Interviewer: The target is late competence development protein ComFB from Ferrimonas: MELDIRNYNETLVRQVVLEQGLHLELNEDQLTDLTCLALNKLPARYIRYPVDLAGYTSSTELESMITDARNAIDVALTHLKLHPRQD

The starting binder is this nanobody, numbered sequentially along its chain: QVQLVETGGGLVQPGGSLRLSCAASGFDFLLFAMGWARQVPGKGLEWVSYILIFPTPLYQSSVKGRFTISRDNAKSTVYLQMNSLKPEDTAVYYCARDDISKLTFDLLRKFPYWGQGTQVTVSS

Computed backbone of the complex, before any changes:
Amino acid sequence: MELDIRNYNETLVRQVVLEQGLHLELNEDQLTDLTCLALNKLPARYIRYPVDLAGYTSSTELESMITDARNAIDVALTHLKLHPRQD
Amino acid sequence: QVQLVETGGGLVQPGGSLRLSCAASGFDFLLFAMGWARQVPGKGLEWVSYILIFPTPLYQSSVKGRFTISRDNAKSTVYLQMNSLKPEDTAVYYCARDDISKLTFDLLRKFPYWGQGTQVTVSS
């Protein structure tokens, strides 16, 4: 039996990366590190896949989640600039 | 059941304009990025434009400045305003919904849900 569960903050983090063009500036290893760092600063928001997200009817709650994802990315970028990977 | 229905295609002369619409149903539209791709005759499928939930627009370089993507969350509809059309814009245009099941930055592989398409022909 496979359970199809996903953290919606993965979707939000991905969209922040696209919004800021970071996928054009960073390589795959850097994007992976950035995404991990950002996700680890966000609360888990588990949903079922392929069931679409339900219950997000408030634009205010969505805006707050987007703001949190942007802040997590900003912190993660600062971390990567101070501790660049040497592989 | 996810449904995407494109309308607004047609025949237009070079320099003309068209506005495509995509009516979406079967999912919570507000929570998904949406996009447009096109099947160019003799070439293949290429992404055209992508609009985030924020709703920040993204464009392929060949259409930037000429095309405008927008969304109306209240109507669950995505629009593509195409101005200054060129013969190379001739294609079947598909509306697509982002796939939240994968964490990838390949825009073409992100759209597993596609409509039936609408033909745009730019010709004298």

Designer: All structures and binding changes here are computed predictions, not lab measurements.

Interviewer: In the binder's CDR3, R97 has no stable target contact, and D98 forms a salt bridge with target R14. Does R97Y/D98T improve binding, or is it a liability?

Designer: It's a predicted liability, so the starting design remains the parent. The variant has no reliable modelled placement. Losing the salt bridge may matter, but the two substitutions can't be separated.

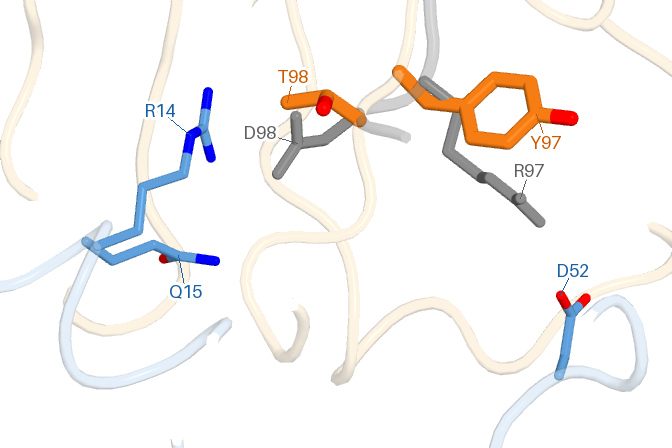
R97Y/D98T is overlaid on the parent's pose, with old side chains gray, new ones orange, and target R14, Q15 and D52 blue. In every panel, a dashed line is a polar contact in that particular model; only those that persist from model to model count as bonds in the text.

Interviewer: F32 in CDR1 makes no consistent contact, while F54 in CDR2 rests against target Q15 and I66. In which direction does F32H/F54S push binding?

Designer: Nowhere; predicted binding stays put, and so does the parent. H32 is also unengaged, and S54 retains only target I66. New backbone hydrogen bonds from CDR3 to target T11 and R14 may offset the lost packing.

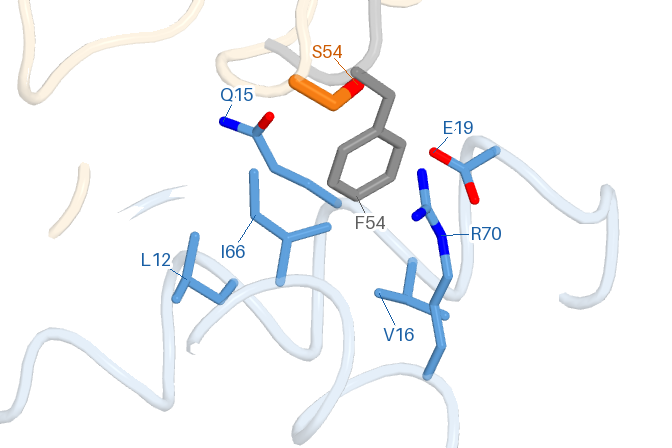
F54S is shown with target Q15, E19 and I66.

Interviewer: D28 in CDR1 has no regular partner, and K102 in CDR3 grazes target R14. Where does D28N/K102S land relative to the parent?

Designer: Above it in the predictions, so it becomes the parent. N28 brushes target L53, Y56 and T57, S102 brushes E10 and R14, and CDR3 gains packing against target R6 and Y8. Removing a positive charge near R14 could help, though neither substitution can claim the credit alone.

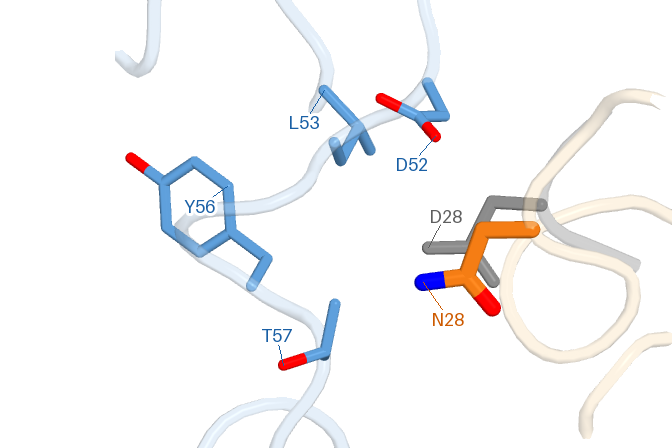
D28N is shown with target D52, L53, Y56 and T57.

Interviewer: P112 in CDR3 lacks a lasting target contact. Give me a call on P112D: keep, cut, or indifferent?

Designer: Keep; predicted binding improves. D112 hydrogen-bonds to target Y49, which proline's side chain cannot do. That plausibly explains the gain, even though binder D98 loses its salt bridge to target R14.

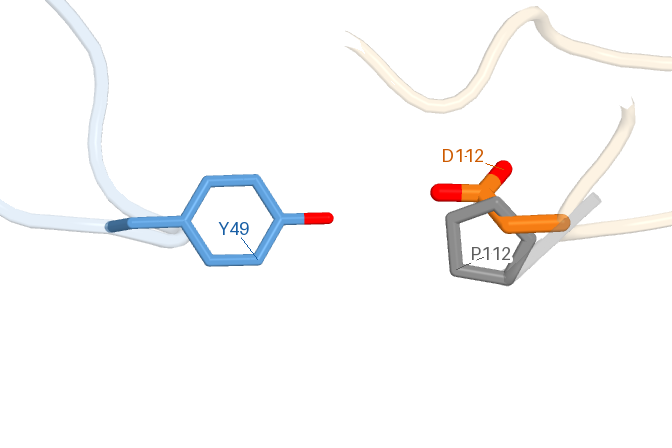
P112D is shown with target Y49.

Interviewer: Binder S102 now has a backbone hydrogen bond with target R14. What's S102D likely to do to binding?

Designer: Likely diminish it, by the prediction, so serine stays. D102 only skims target R14, and binder I100 also loses its backbone bond there. The D98 salt bridge returns, but the rearrangement apparently costs more than it gains. An acid near an arginine doesn't guarantee a pairing.

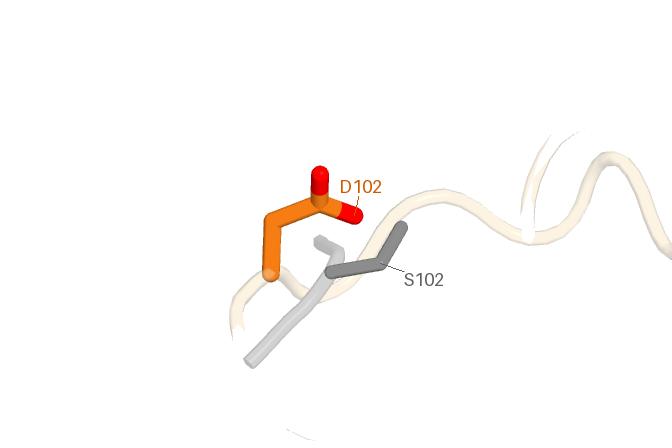
S102D is shown with no target residue close enough to draw.

Interviewer: Binder D112 hydrogen-bonds to target Y49. How does binding shift, if at all, with D112I?

Designer: It shifts downward in the model, so aspartate stays. Isoleucine just grazes Y49 and has no polar group to offer its hydroxyl, which supports a role for that hydrogen bond.

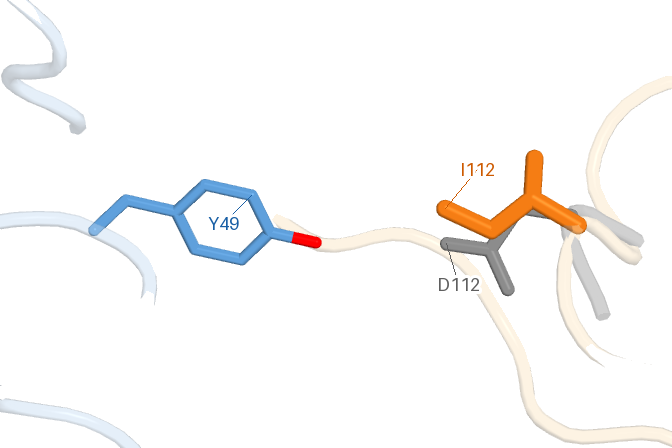
D112I is shown with target Y49.

Interviewer: Binder F54 now lies against target Q15, V16, E19 and I66. Does F54S alone improve binding, or is it a liability?

Designer: It improves predicted binding and joins the parent. S54 keeps the contact with target I66 and hydrogen-bonds to E19, whose carboxylate probably prefers a hydroxyl to a phenyl ring. That bond is absent with F32H/F54S, where both residue 32 and the parent differ.

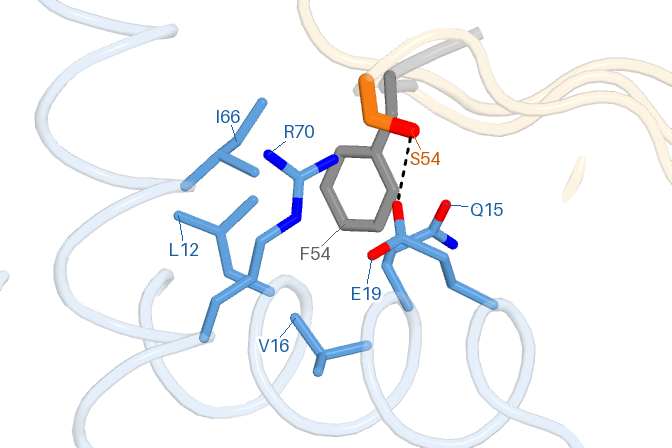
F54S is shown with target Q15, V16, E19 and I66.

Interviewer: In this parent, binder D98 only brushes target Q15. In which direction does D98L push binding?

Designer: Sharply downward in the prediction, so D98 stays. Leucine brushes Q15 too, while binder S101 and K110 lose packing against target R6 and L18, respectively. The local contacts don't explain so large a drop.

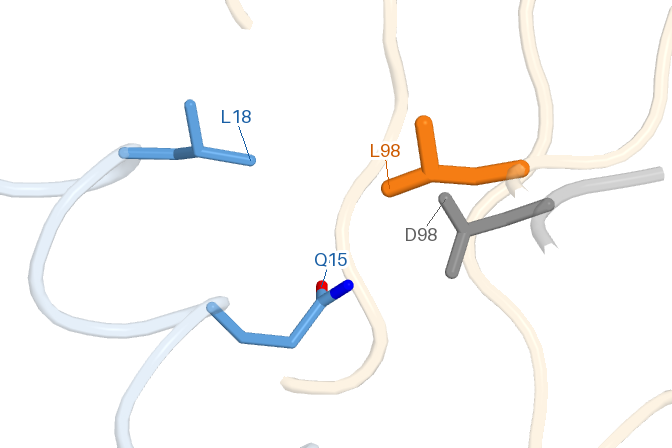
D98L is shown with target Q15 and L18.

Interviewer: S101 in CDR3 sits against target R6. Where does S101Y land relative to the parent?

Designer: On par, as computed, so it isn't adopted. The ring keeps target R6 and reaches I47 and Y49, but binder I100 loses its backbone bond to target R14, perhaps cancelling the benefit.

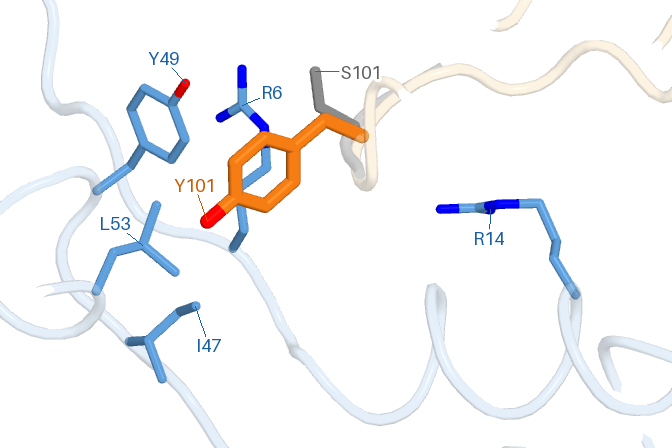
S101Y is shown with target R6, I47 and Y49.

Interviewer: Binder I100 contacts target T11 and Y49, with backbone bonds to T11 and R14. Binder S102 also has one to R14. Keep, cut, or indifferent on I100W/S102D?

Designer: Cut; predicted binding worsens. W100 spreads across target Y8, T11, I47 and Y49, but all those backbone bonds disappear. S102D is unfavorable alone, so tryptophan isn't necessarily to blame.

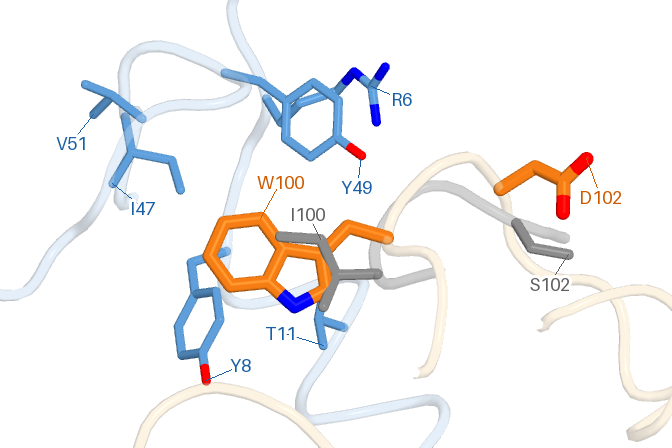
I100W/S102D is shown with target Y8, T11, I47 and Y49.

Interviewer: K110 in CDR3 leans on target L18, with its positive charge near target R14. What's K110S likely to do to binding?

Designer: Likely enhance it, by the prediction, and it's carried forward. S110 hydrogen-bonds to R14. That arginine also regains binder D98's salt bridge and T104's backbone bond, while losing its bonds to I100 and S102. Replacing repulsion with a hydrogen bond is the probable benefit.

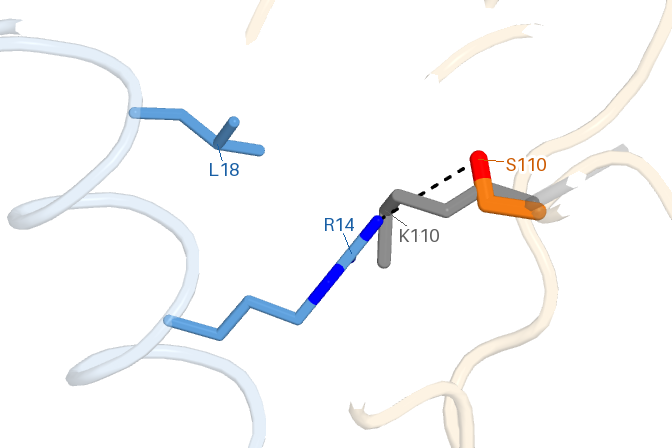
K110S is shown with target R14 and L18.

Interviewer: So binder D98 pairs with target R14 again. Can you tell me how binding shifts, if at all, with D98W?

Designer: Computed binding shifts downward, and the parent stands. Tryptophan merely skims target R14, Q15 and L18. The salt bridge goes, along with the bonds from binder T104 and S110 to R14, suggesting that aspartate helps organize this cluster.

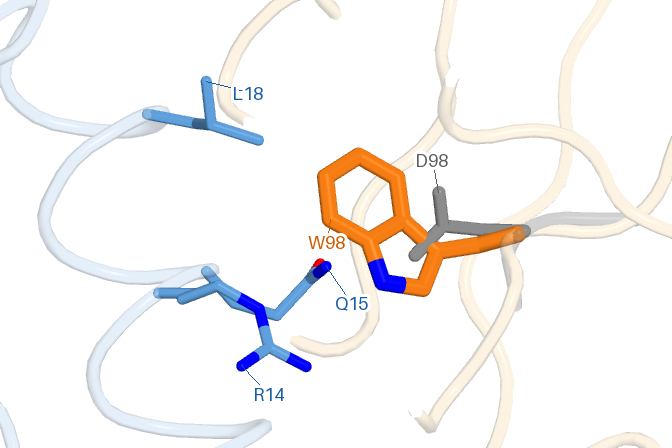
D98W is shown with target R14, Q15 and L18.

Interviewer: In CDR3, L107 rests on target L18, and S110 bonds to target R14. Does L107I/S110N improve binding, or is it a liability?

Designer: Neither; it's predicted to be neutral, leaving the parent unchanged. I107 hardly reaches L18, and N110 lies against R14 without the hydrogen bond. New bonds from binder Y50 to target R14 and Q15 may compensate.

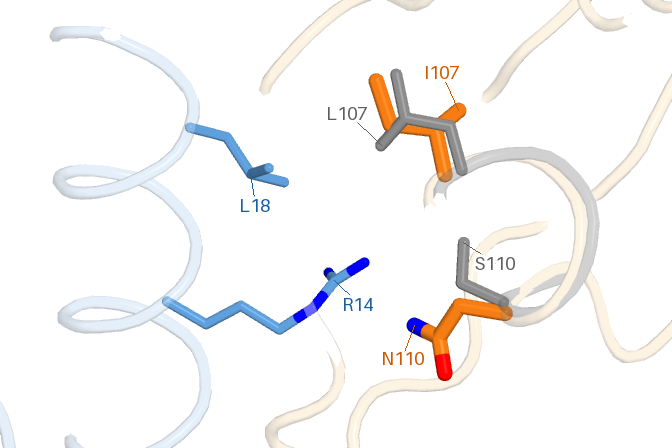
L107I/S110N is shown with target R14 and L18.

Interviewer: Binder S101 now hydrogen-bonds to target R6. In which direction does S101T push binding?

Designer: Nowhere in the model, so serine remains. Threonine exchanges the bond for packing against target R6 and Y49, apparently an even trade.

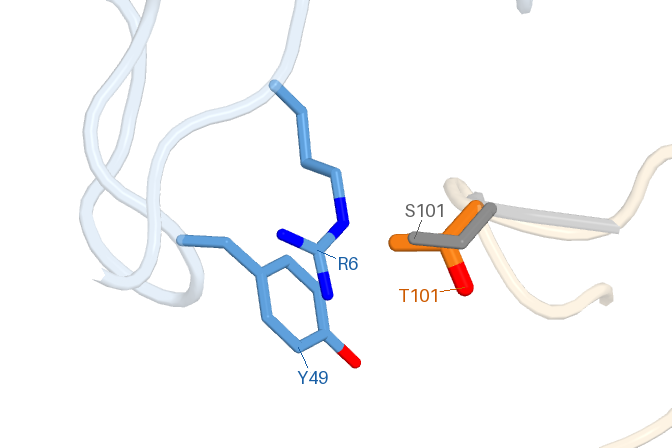
S101T is shown with target R6 and Y49.

Interviewer: T104 in CDR3 makes a backbone hydrogen bond with target R14. Where does T104S land relative to the parent?

Designer: Level with it in predicted binding, so threonine stays. Serine makes the same bond, which suggests that threonine's methyl group contributes little.

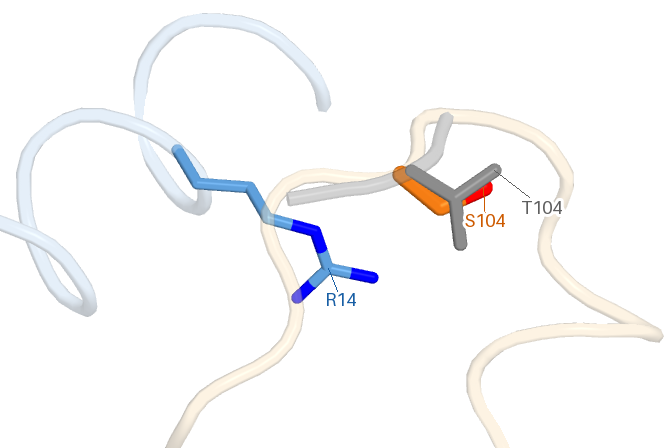
T104S is shown with target R14.

Interviewer: L52 in CDR2 sits against target L18 and E19. What's your call on L52N: keep, cut, or indifferent?

Designer: Indifferent; predicted binding is flat, and leucine stays. N52 contacts target Q15 and hydrogen-bonds to E19, while binder S54 switches its bond from target E19 to R70. This polar patch seems to accept either arrangement.

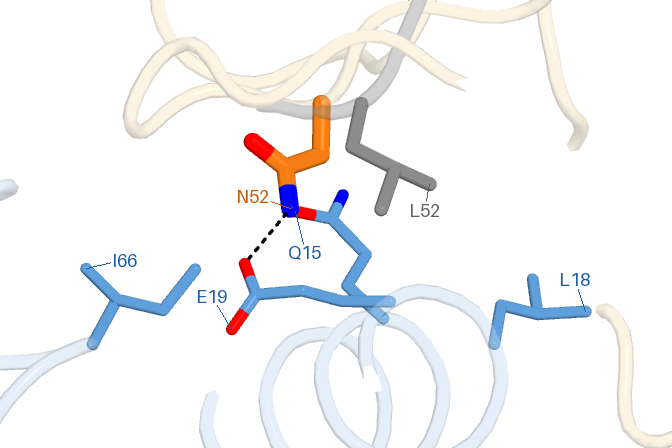
L52N is shown with target Q15, L18 and E19.

Interviewer: L31 in CDR1 nestles against target Y8 and L62, with a backbone bond to Y8. L103 in CDR3 grazes target R14. What's L31H/L103V likely to do to binding?

Designer: It's expected to diminish it, so both leucines stay. H31 hydrogen-bonds to target Y8 but moves its packing to L53 and T57, while V103 still grazes R14. Losing leucine's hydrophobic fit may be the cost, though the pair doesn't isolate it.

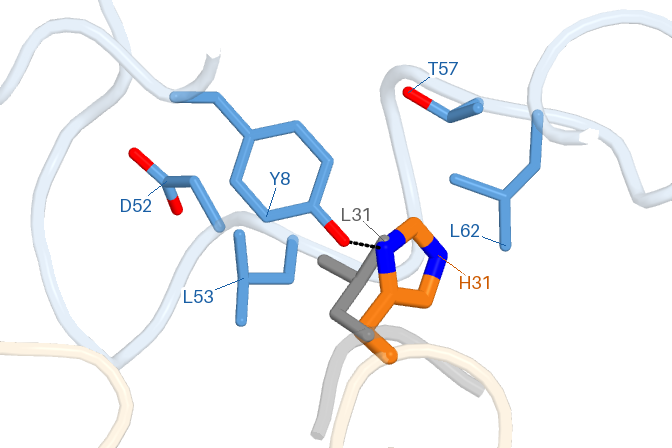
L31H is shown with target Y8, L53, T57 and L62.

Interviewer: Binder I100 contacts target Y8, T11 and Y49, with a backbone bond to T11, and binder S110 bonds to target R14. How does binding shift, if at all, with I100L/S110G?

Designer: Downward in the prediction, so the parent holds. L100 preserves isoleucine's contacts, whereas G110 scarcely meets R14. I suspect the missing hydroxyl or glycine's flexibility, but leucine's different shape could contribute.

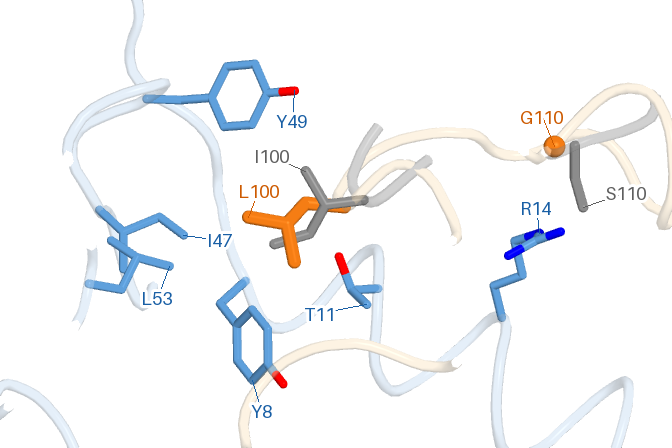
I100L/S110G is shown with target Y8, T11, R14 and Y49.

Interviewer: L30 in CDR1 lies against target L62. Does L30R improve binding, or is it a liability?

Designer: Neither; it's modelled as neutral and isn't carried forward. Arginine hydrogen-bonds to the backbone of target T57, perhaps making up for the lost hydrophobic contact.

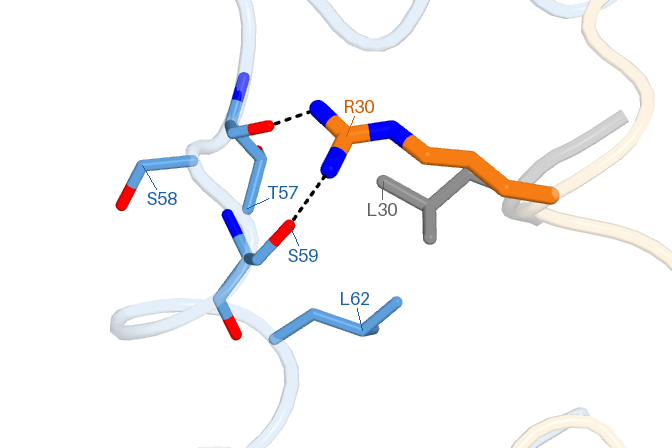
L30R is shown with target T57, S58, S59 and L62.

Interviewer: Which design ranks best overall?

Designer: The one carrying D28N/F54S/K102S/K110S/P112D. It ranks far above the start in predicted binding, with a confidently modelled interface. Its sequence is: QVQLVETGGGLVQPGGSLRLSCAASGFNFLLFAMGWARQVPGKGLEWVSYILISPTPLYQSSVKGRFTISRDNAKSTVYLQMNSLKPEDTAVYYCARDDISSLTFDLLRSFDYWGQGTQVTVSS

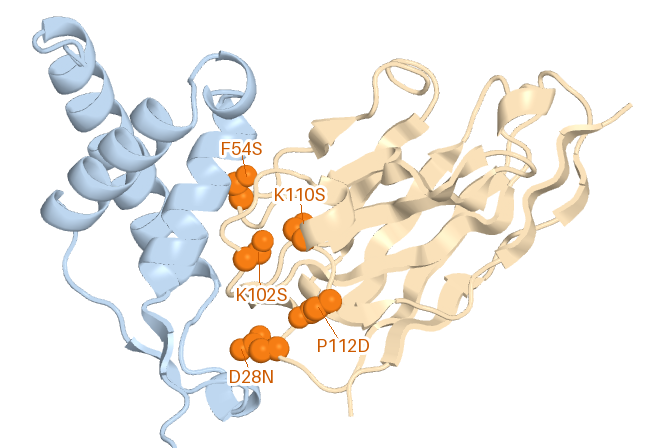
The whole final complex shows the target in pale blue, the binder in pale orange, and side chains that differ from the start as orange spheres.

Interviewer: What does this target want from a binder?

Designer: The predictions favor surrounding target R14 with complementary partners: aspartate at binder position 98, serine at 110, and a backbone bond from 104, where threonine or serine serves. They also favor serine at 54, which joins binder T56 in bonding to target E19. Aspartate is preferred at 112, although in the final complex it is binder R97 that bonds to target Y49. Binder N28 and S102 are favored as a pair.

Hydrophobic side chains supply much of the modelled packing. Binder L52, L58, F105 and L107 gather around target L18, with F105 also reaching target V17, H23 and L31, though no variant tests that phenylalanine. Binder L31 and I100 cover target Y8. Binder positions 30, 52 and 101 tolerate the alternatives tried, and extra contacts there bring no clear gain.

The predictions argue against hydrophobic replacements at binder positions 98 and 112, lysine at 110 and aspartate at 102. L31H/L103V and I100L/S110G are also disfavored, though only as pairs.